# Editing a nanobody against an ASCH domain protein

The binder covers a patch where a proline-rich loop lies beside a β-strand, with an acidic helix residue at one edge. This surface offers hydrophobic side chains and exposed backbone. It belongs to an ASCH domain-containing protein from Candidatus Thermoplasmatota.

Target sequence: MRLDFSREFVDLILRGRKRSTLRLGPKPLFPGLVVELTTGGRRFGRALVREVRFLLWSEVTEEIARMDGFGSRAELEEALERIYGRRPRNGDFFTLIVFELL

Starting nanobody: QVQLQESGGGLVQAGGSLRLSCAASGTLLSLGDAGWYRQAPGKERELVAGITIGGSTTYADSVKGRFTISRDNAKNTVYLQMNSLKPEDTAVYYCAVFIRDPSNPGYIKTYWGQGTQVTVSS

Computed backbone of the complex, before any changes:
């Protein structure tokens, strides 16, 4: 199983500043799964999935944004807009994957 | 009160097969994702296989191609078909169900079975 990241997040992950990822929709990820971390098809690490949470966008907090490597929920929202091509809506369903770099 | 009851464990020779079942009561399995975990003596509990509400499956690398997880929501049961068993598959196998906690948005309440022993002999 692979988790692909934009290149801009690689250093945040490797430095421990980004300890989660928020993915639109349901994902077949489970606590205890070991995943490959990739960017542009290149592996840069491995991680252990520690926690999986299911959140509506309206339930995403400032605390979650900080764990995700952003200074605020607003910064996270801007990043999601860049990634997905639109602003998240309050009813959008996300999977939050909390991971530990191996 | 939620209870998960595993069955189907036992002693089997290497190369053999077993089918584990996990029957749930006190909840509907259709409300959550489910998984099989295992713990060998002296090791941490590890994921073997997971299945989502929608039926998507995930496997640990060590069991891919040999094990198959499935669910039957009408019977409120999740299964693990284990083929081509090896001595290193020897462990206690635990069923888990992951149900969204309505009291804490986004949090998952995990229910565990008591475990069933699988022993694979040479």
């Amino acid at each position: 199983m692979r988790l692909d990241f934009s290149r801009e997040f690689v250093d945040l992950i490797l430095r421990g500043r980004k300890r989660s990822t928020l993915r639109l929709g349901p994902k077949p990820l489970f606590p205890g799964l070991v995943v490959e971390l990739t960017t542009g098809g290149r592996r840069f690490g491995r991680a252990l999935v520690r926690e999986v949470r299911f959140l509506l966008w309206s339930e995403v907090t400032e605390e979650i944004a900080r764990m995700d490597g952003f200074g605020s929920r607003a910064e996270l929202e801007e990043a999601l807009e860049r990634i997905y091509g639109r602003r998240p809506r309050n009813g959008d369903f996300f999977t939050l994957i909390v991971f530990e770099l191996l | 009160q939620v209870q998960l009851q595993e069955s189907g464990g036992g002693l089997v020779q290497a190369g053999g097969s077993l089918r584990l079942s996990c029957a749930a009561s006190g909840t509907l399995l259709s409300l959550g994702d489910a998984g099989w975990y295992r713990q060998a003596p002296g090791k941490e509990r590890e994921l073997v296989a997971g299945i989502t509400i929608g039926g998507s499956t995930t496997y640990a690398d060590s069991v891919k191609g040999r094990f198959t997880i499935s669910r039957d929501n009408a019977k409120n049961t999740v299964y693990l078909q284990m083929n081509s068993l090896k001595p290193e598959d020897t462990a206690v196998y635990y069923c888990a169900v992951f149900i969204r906690d309505p009291s804490n948005p986004g949090y998952i309440k995990t229910y565990w079975g008591q475990g069933t022993q699988v022993t694979v002999s040479s």

All structures and outcomes here are computed, and no affinity has been measured. Residues are numbered sequentially along each chain, without an antibody numbering scheme.

Initially, the nanobody's D33, L47, T52, T58 and F98 gather around target F30, and its framework Y37 hydrogen-bonds to the backbone of target P31. Its third binding loop, CDR3, follows the strand at target R53 and F54, while binder R100 forms a salt bridge with target E59.

Each trial edits the baseline, meaning the best nanobody so far, and is compared with it.

## The binding loops over the patch

Problem 1. What happens with D to G at position 33 in CDR1, I to L at position 51 in CDR2 and I to P at position 108 in CDR3?

Solution. The variant is predicted to bind far worse, with no reliable placement on the target. Glycine removes a side chain that rests on target F30, and proline constrains the backbone beside target F54. Either could matter, and the leucine cannot be excluded.

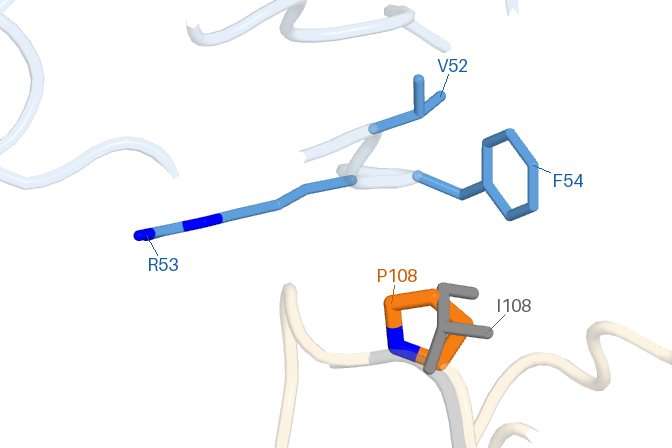
I to P at position 108 near target V52, R53 and F54, with the old side chain gray, the new one orange and target residues blue. Throughout, dashed lines are the polar contacts of just the one model drawn; only those that persist from model to model count as bonds in the text.

Problem 2. How does CDR3 respond to F to T at position 98, Y to F at position 107 and I to T at position 108?

Solution. Predicted affinity decreases sharply, and the binding pose becomes uncertain. Binder F98 lies against target F30 and P31 in the baseline, so losing its ring may be costly. The accompanying edits, facing target R53 and F54, prevent a firm attribution.

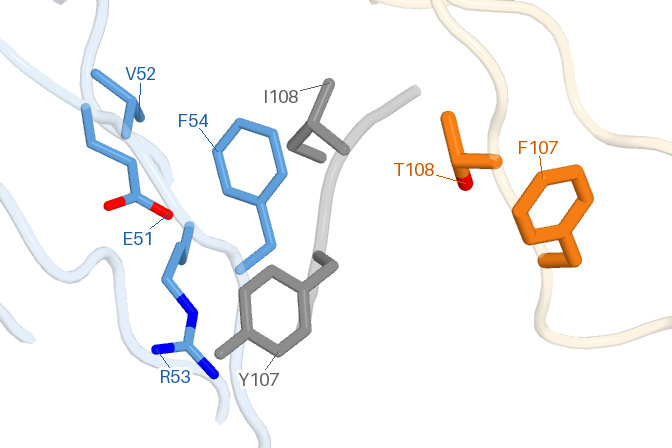
Y to F at position 107 and I to T at position 108, overlaid on the baseline pose near target R53 and F54.

Problem 3. What follows from D to Y at position 33, G to R at position 106 and I to L at position 108?

Solution. This combination comes out far behind in the prediction and finds no dependable pose. In the baseline, binder G106 makes a backbone hydrogen bond with target F54. Arginine might disturb that close approach, though its effect is not isolated.

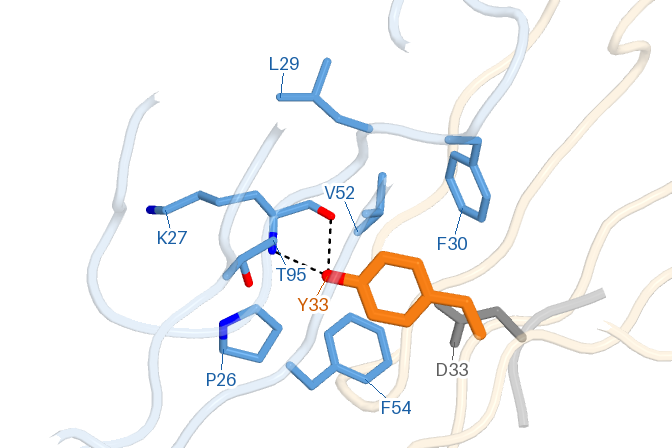
D to Y at position 33 near target P26, F30 and F54.

Problem 4. How does D to Y at position 33 fare alone?

Solution. It is predicted to bind worse, so the starting design stays. The aspartate rests against target F30, and a ring might seem a better partner, but without a trustworthy pose the contacts cannot explain the loss.

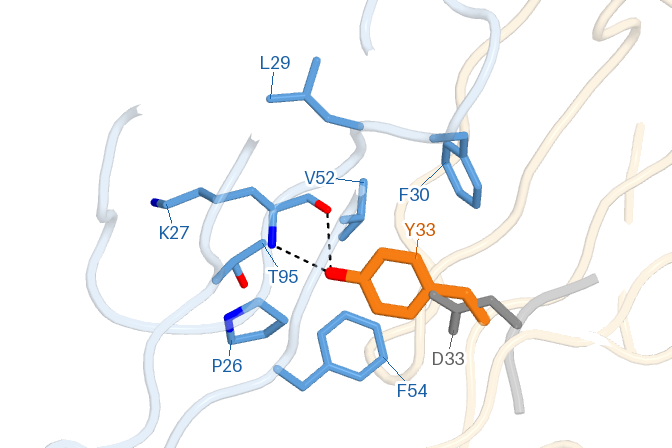
D to Y at position 33 beside target K27, F30 and F54.

## CDR3 along the strand

Problem 5. What does Y to W at position 107 do?

Solution. The modelled interface deteriorates. Both rings lie against target R53, a common pairing of aromatic and arginine side chains. The larger ring gains no new partner, and the contacts leave the decline unexplained.

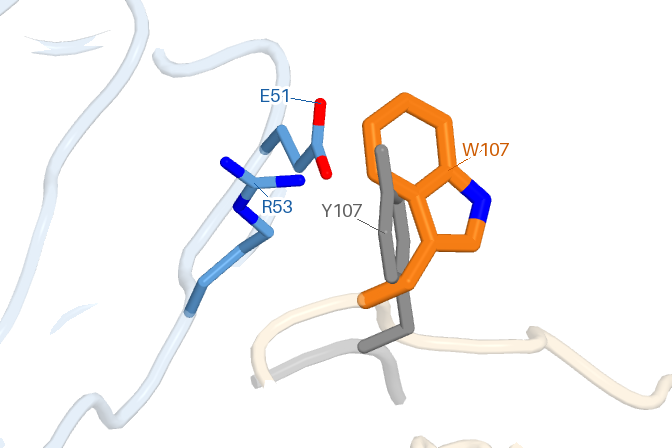
Y to W at position 107 near target E51 and R53.

Problem 6. What about I to T at position 108 alone?

Solution. Predicted affinity increases greatly, making this the new baseline. Threonine keeps isoleucine's contact with target F54 and adds a hydrogen bond to that residue's backbone. Binder G106 gains a backbone hydrogen bond to target R53, although binder F98 leaves target F30. A small branched side chain with a hydroxyl plausibly suits an exposed strand edge. The same edit appears in trial 2, so its companions probably account for that loss.

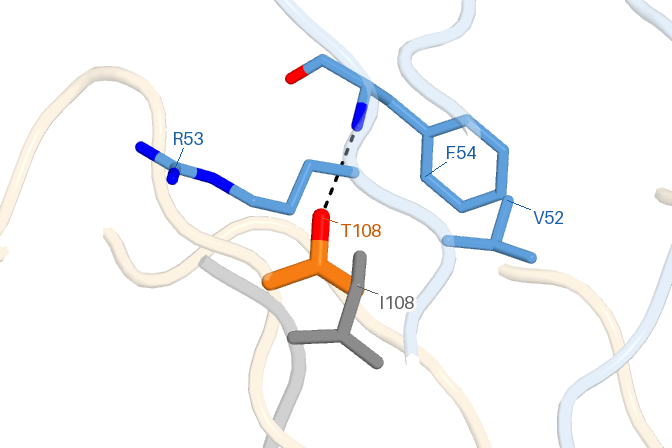
I to T at position 108 beside target V52, R53 and F54.

Problem 7. With T108 in place, what is the effect of Y to W at position 107?

Solution. The nanobody is predicted to bind much worse. The pose shifts, and tryptophan only grazes target E51, whereas tyrosine lies against target R53. Binder G106 loses its bond to target R53, and binder D33 leaves target F30, suggesting that the disturbance spreads across the interface.

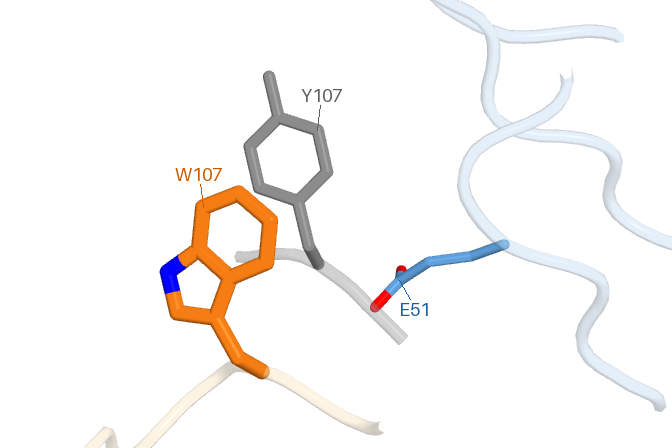
Y to W at position 107 near target E51, with the old binder overlaid on the new pose.

## Around the target's proline-rich loop

Problem 8. What results from combining D to Y at position 33, T to A at position 58 in CDR2 and Y to W at position 107?

Solution. The modelled interface improves, and all three edits enter the baseline. Where aspartate touches target F30 and F54, tyrosine also reaches P26 and K27 and hydrogen-bonds to the K27 backbone. Alanine gives up threonine's bond to the target P28 backbone but stays against target F30 and L33. Tryptophan rests on target R53. Elsewhere, binder S56 meets target P28, and binder T108 bonds to the target V52 backbone.

Both aromatic edits fall behind when tried singly, so their value appears to depend on context. The smaller residue at position 58 may let the binder settle differently, but no trial isolates it.

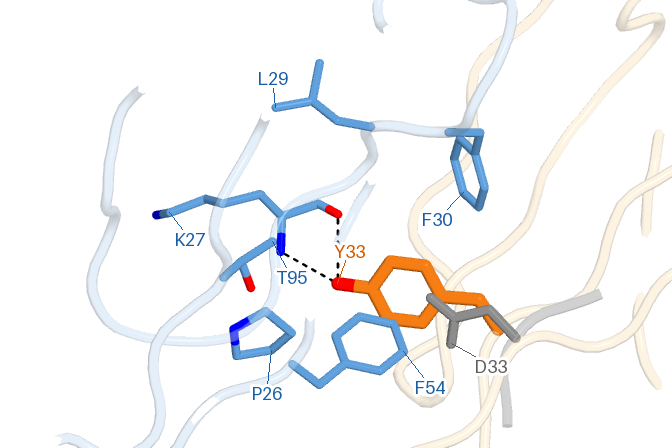
D to Y at position 33 among target P26, K27, F30 and F54.

Problem 9. What comes of S to D at position 56 in CDR2?

Solution. Predicted affinity is essentially unchanged, and the baseline stands. Serine sits against target P28, while aspartate only brushes P28 and F30. Binder F98 gains contact with target F54, and binder T108 loses its bond to target V52. These changes may offset each other.

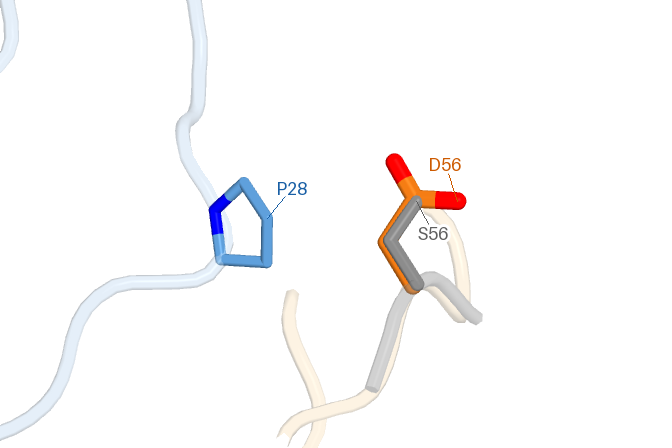
S to D at position 56 beside target P28.

Problem 10. How does A to L at position 58 compare?

Solution. Leucine comes out behind in the prediction. It keeps alanine's contacts with target F30 and L33 and reaches target M1, while binder I53 and F98 gain contacts too. However, binder L47 loses target G32 and L33, and binder S56 loses target P28. The extra bulk may push these neighbors away.

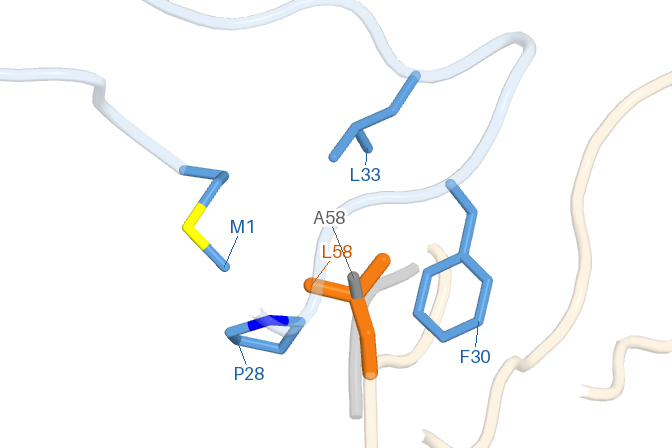
A to L at position 58 among target M1, P28, F30 and L33.

## CDR2 and CDR3

Problem 11. What happens with G to L at position 50, R to K at position 100 and T to Y at position 108?

Solution. Predicted affinity decreases steeply, and no convincing pose emerges. In the baseline, binder R100 pairs with target E59, and both R100 and T108 hydrogen-bond to the target F54 backbone. Lysine keeps the charge but has fewer hydrogen-bonding options, and tyrosine puts its hydroxyl much farther out. Leucine might also crowd target F30. Any of these could contribute.

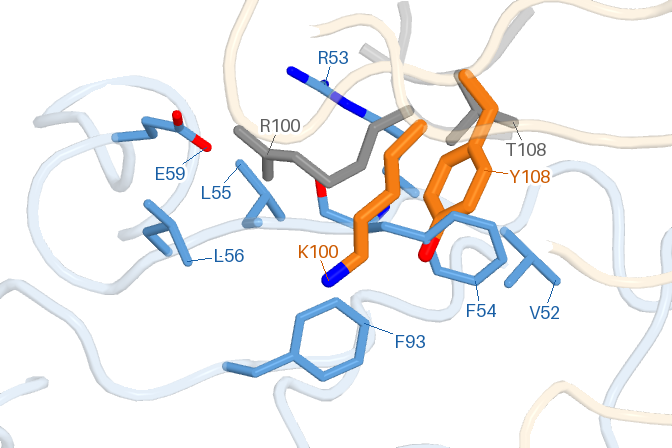
T to Y at position 108 and R to K at position 100, overlaid on the baseline pose near target F54 and E59.

Problem 12. What is the result of I to Y at position 53, S to D at position 56 and N to R at position 104?

Solution. This variant is predicted to bind better and becomes the baseline. Isoleucine has no stable partner, whereas tyrosine lies against target P26, F54 and F93. Aspartate touches target P28, as serine does, and neither residue at position 104 makes a lasting contact. Binder Y33, T52 and A58 gain packing against target V52, F30 and P28 respectively, though binder T108 loses its bond to target V52 and Y33 stops packing against target K27. The new ring is a plausible source of the gain, but it is not tested alone.

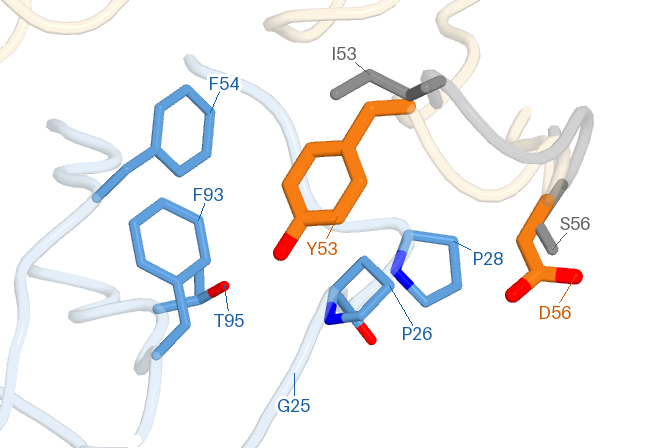
I to Y at position 53 and S to D at position 56 near target P26, P28, F54 and F93.

Problem 13. What follows from G to D at position 50, I to E at position 51 and G to L at position 106?

Solution. The modelled interface deteriorates severely, leaving no credible pose. Positions 50 and 51 only skim target F30, but acids could be costly beside that hydrophobic ring or within the nanobody's fold. Leucine may also disrupt binder G106's backbone bonds to target R53 and E59.

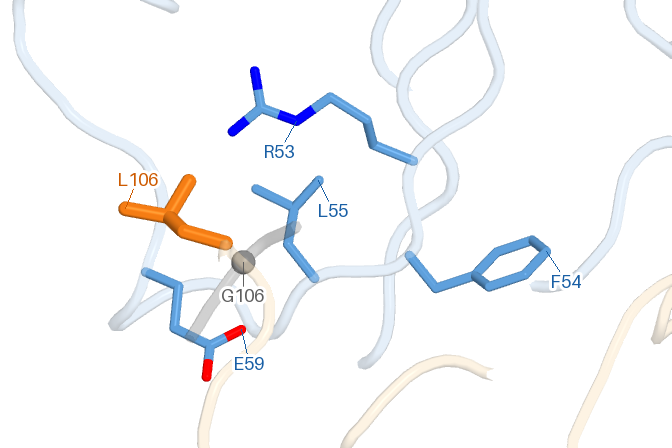
G to L at position 106, overlaid on the baseline pose near target R53, F54 and E59.

Problem 14. What does Y to W at position 53 change?

Solution. The two designs come out about level in the prediction, so tyrosine stays. Tryptophan meets the same target residues, P26, F54 and F93, while binder Y33, A58 and R100 each give up some packing. Either ring seems adequate here.

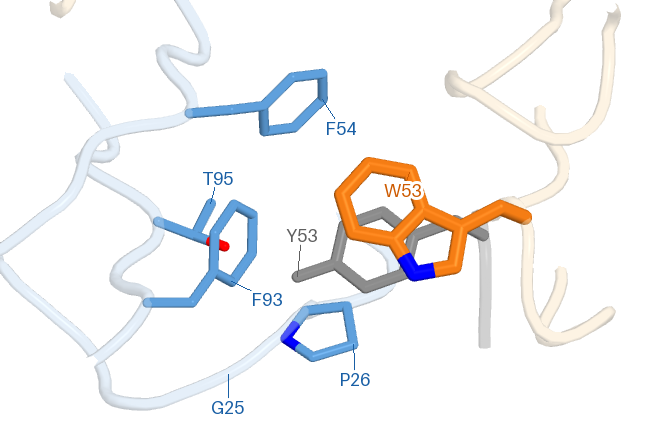
Y to W at position 53 near target P26, F54 and F93.

Problem 15. How does CDR2 respond to G to D at position 50, I to G at position 51 and G to A at position 54?

Solution. The variant is predicted to bind far worse and cannot be placed with confidence. The original residues only brush target F30 or P26, so direct contacts explain little. The edits may instead alter the shape of CDR2.

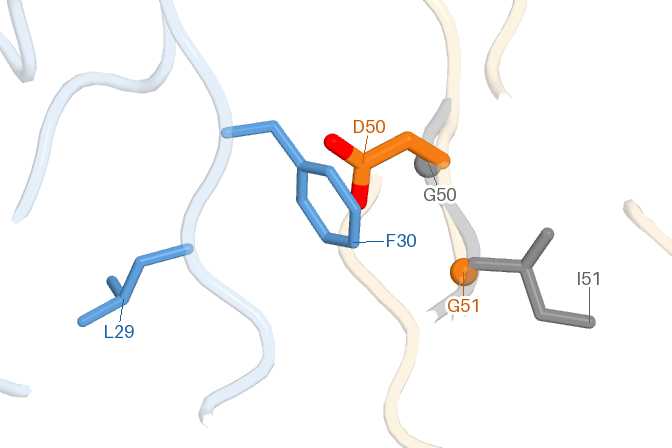
G to D at position 50 and I to G at position 51, overlaid on the baseline pose near target L29 and F30.

## Position 33 and other contact sites

Problem 16. What results from Y to D at position 33, A to S at position 58 and G to E at position 106?

Solution. Predicted affinity decreases markedly, with no well-defined pose. Aspartate removes the ring spanning target P26, F30, V52 and F54, and serine adds polarity beside target F30 and L33. Glutamate brings a negative charge near target E59. Their individual effects cannot be separated.

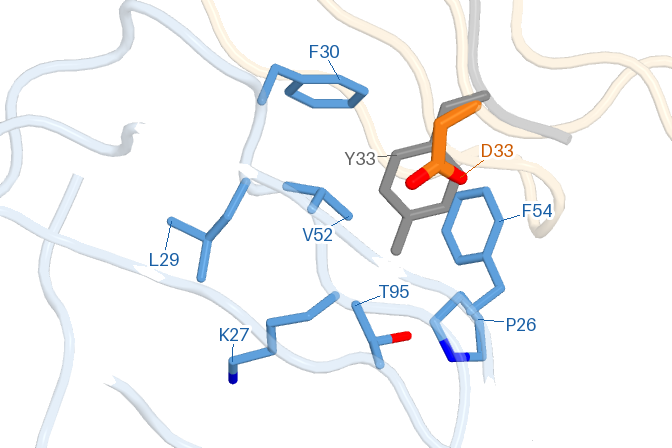
Y to D at position 33, overlaid on the baseline pose near target P26, F30, V52 and F54.

Problem 17. What about Y to L at position 33?

Solution. The edit comes out behind in the prediction and is dropped. Leucine keeps target F30 and F54 but loses P26, V52 and the hydrogen bond to the K27 backbone. Binder T52 and Y53 also lose contacts. In this setting, hydrophobicity alone apparently cannot replace tyrosine's reach and hydroxyl.

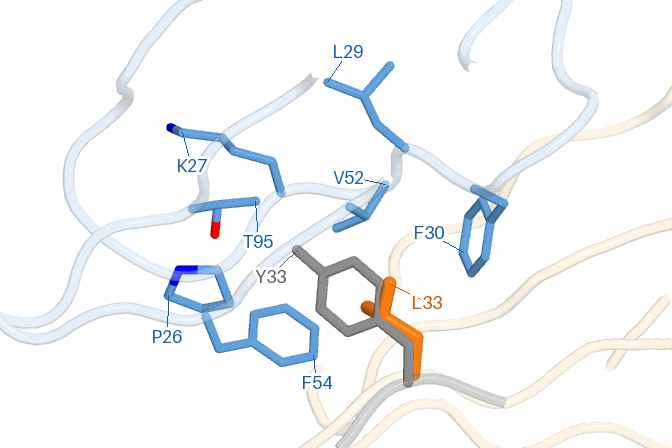
Y to L at position 33 among target P26, K27, F30, V52 and F54.

## The whole interface

The best design comes from trial 12 and carries Y33, Y53, D56, A58, R104, W107 and T108. It is predicted to bind far better than the starting nanobody, with a confidently modelled interface.

Final nanobody: QVQLQESGGGLVQAGGSLRLSCAASGTLLSLGYAGWYRQAPGKERELVAGITYGGDTAYADSVKGRFTISRDNAKNTVYLQMNSLKPEDTAVYYCAVFIRDPSRPGWTKTYWGQGTQVTVSS

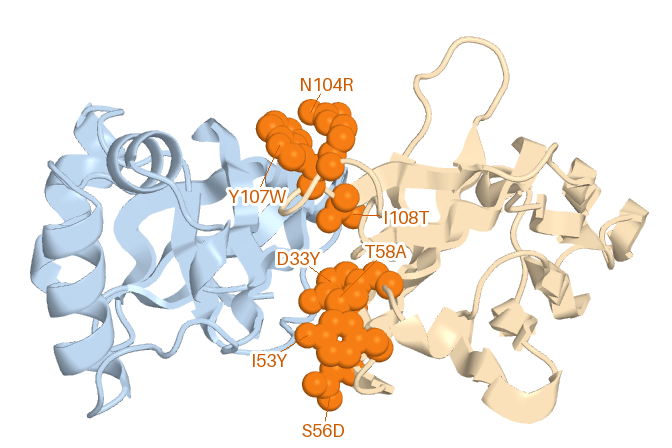
The final complex, with the target pale blue, the binder pale orange and side chains that differ from the start as orange spheres.

Along the target strand, the predictions favor threonine at binder position 108, which both touches target F54 and bonds to its backbone. They also favor keeping binder G106 against the strand and binder R100 paired with target E59, although those positions are only edited alongside others. Position 107 sets a ring against target R53, with tryptophan coming out ahead only in combination.

Over the target loop, the predictions favor tyrosine at position 33 once the other edits are present, tyrosine or tryptophan at position 53, and alanine over leucine at position 58. Binder Y37, L47, T52 and F98 complete the cover around target P28, F30 and P31, while position 56 accepts serine or aspartate.

The predictions argue against extra bulk at position 58 and against trading Y33 for leucine. Replacing G50, I51 or G106 also looks risky, since every combination that does so falls far behind.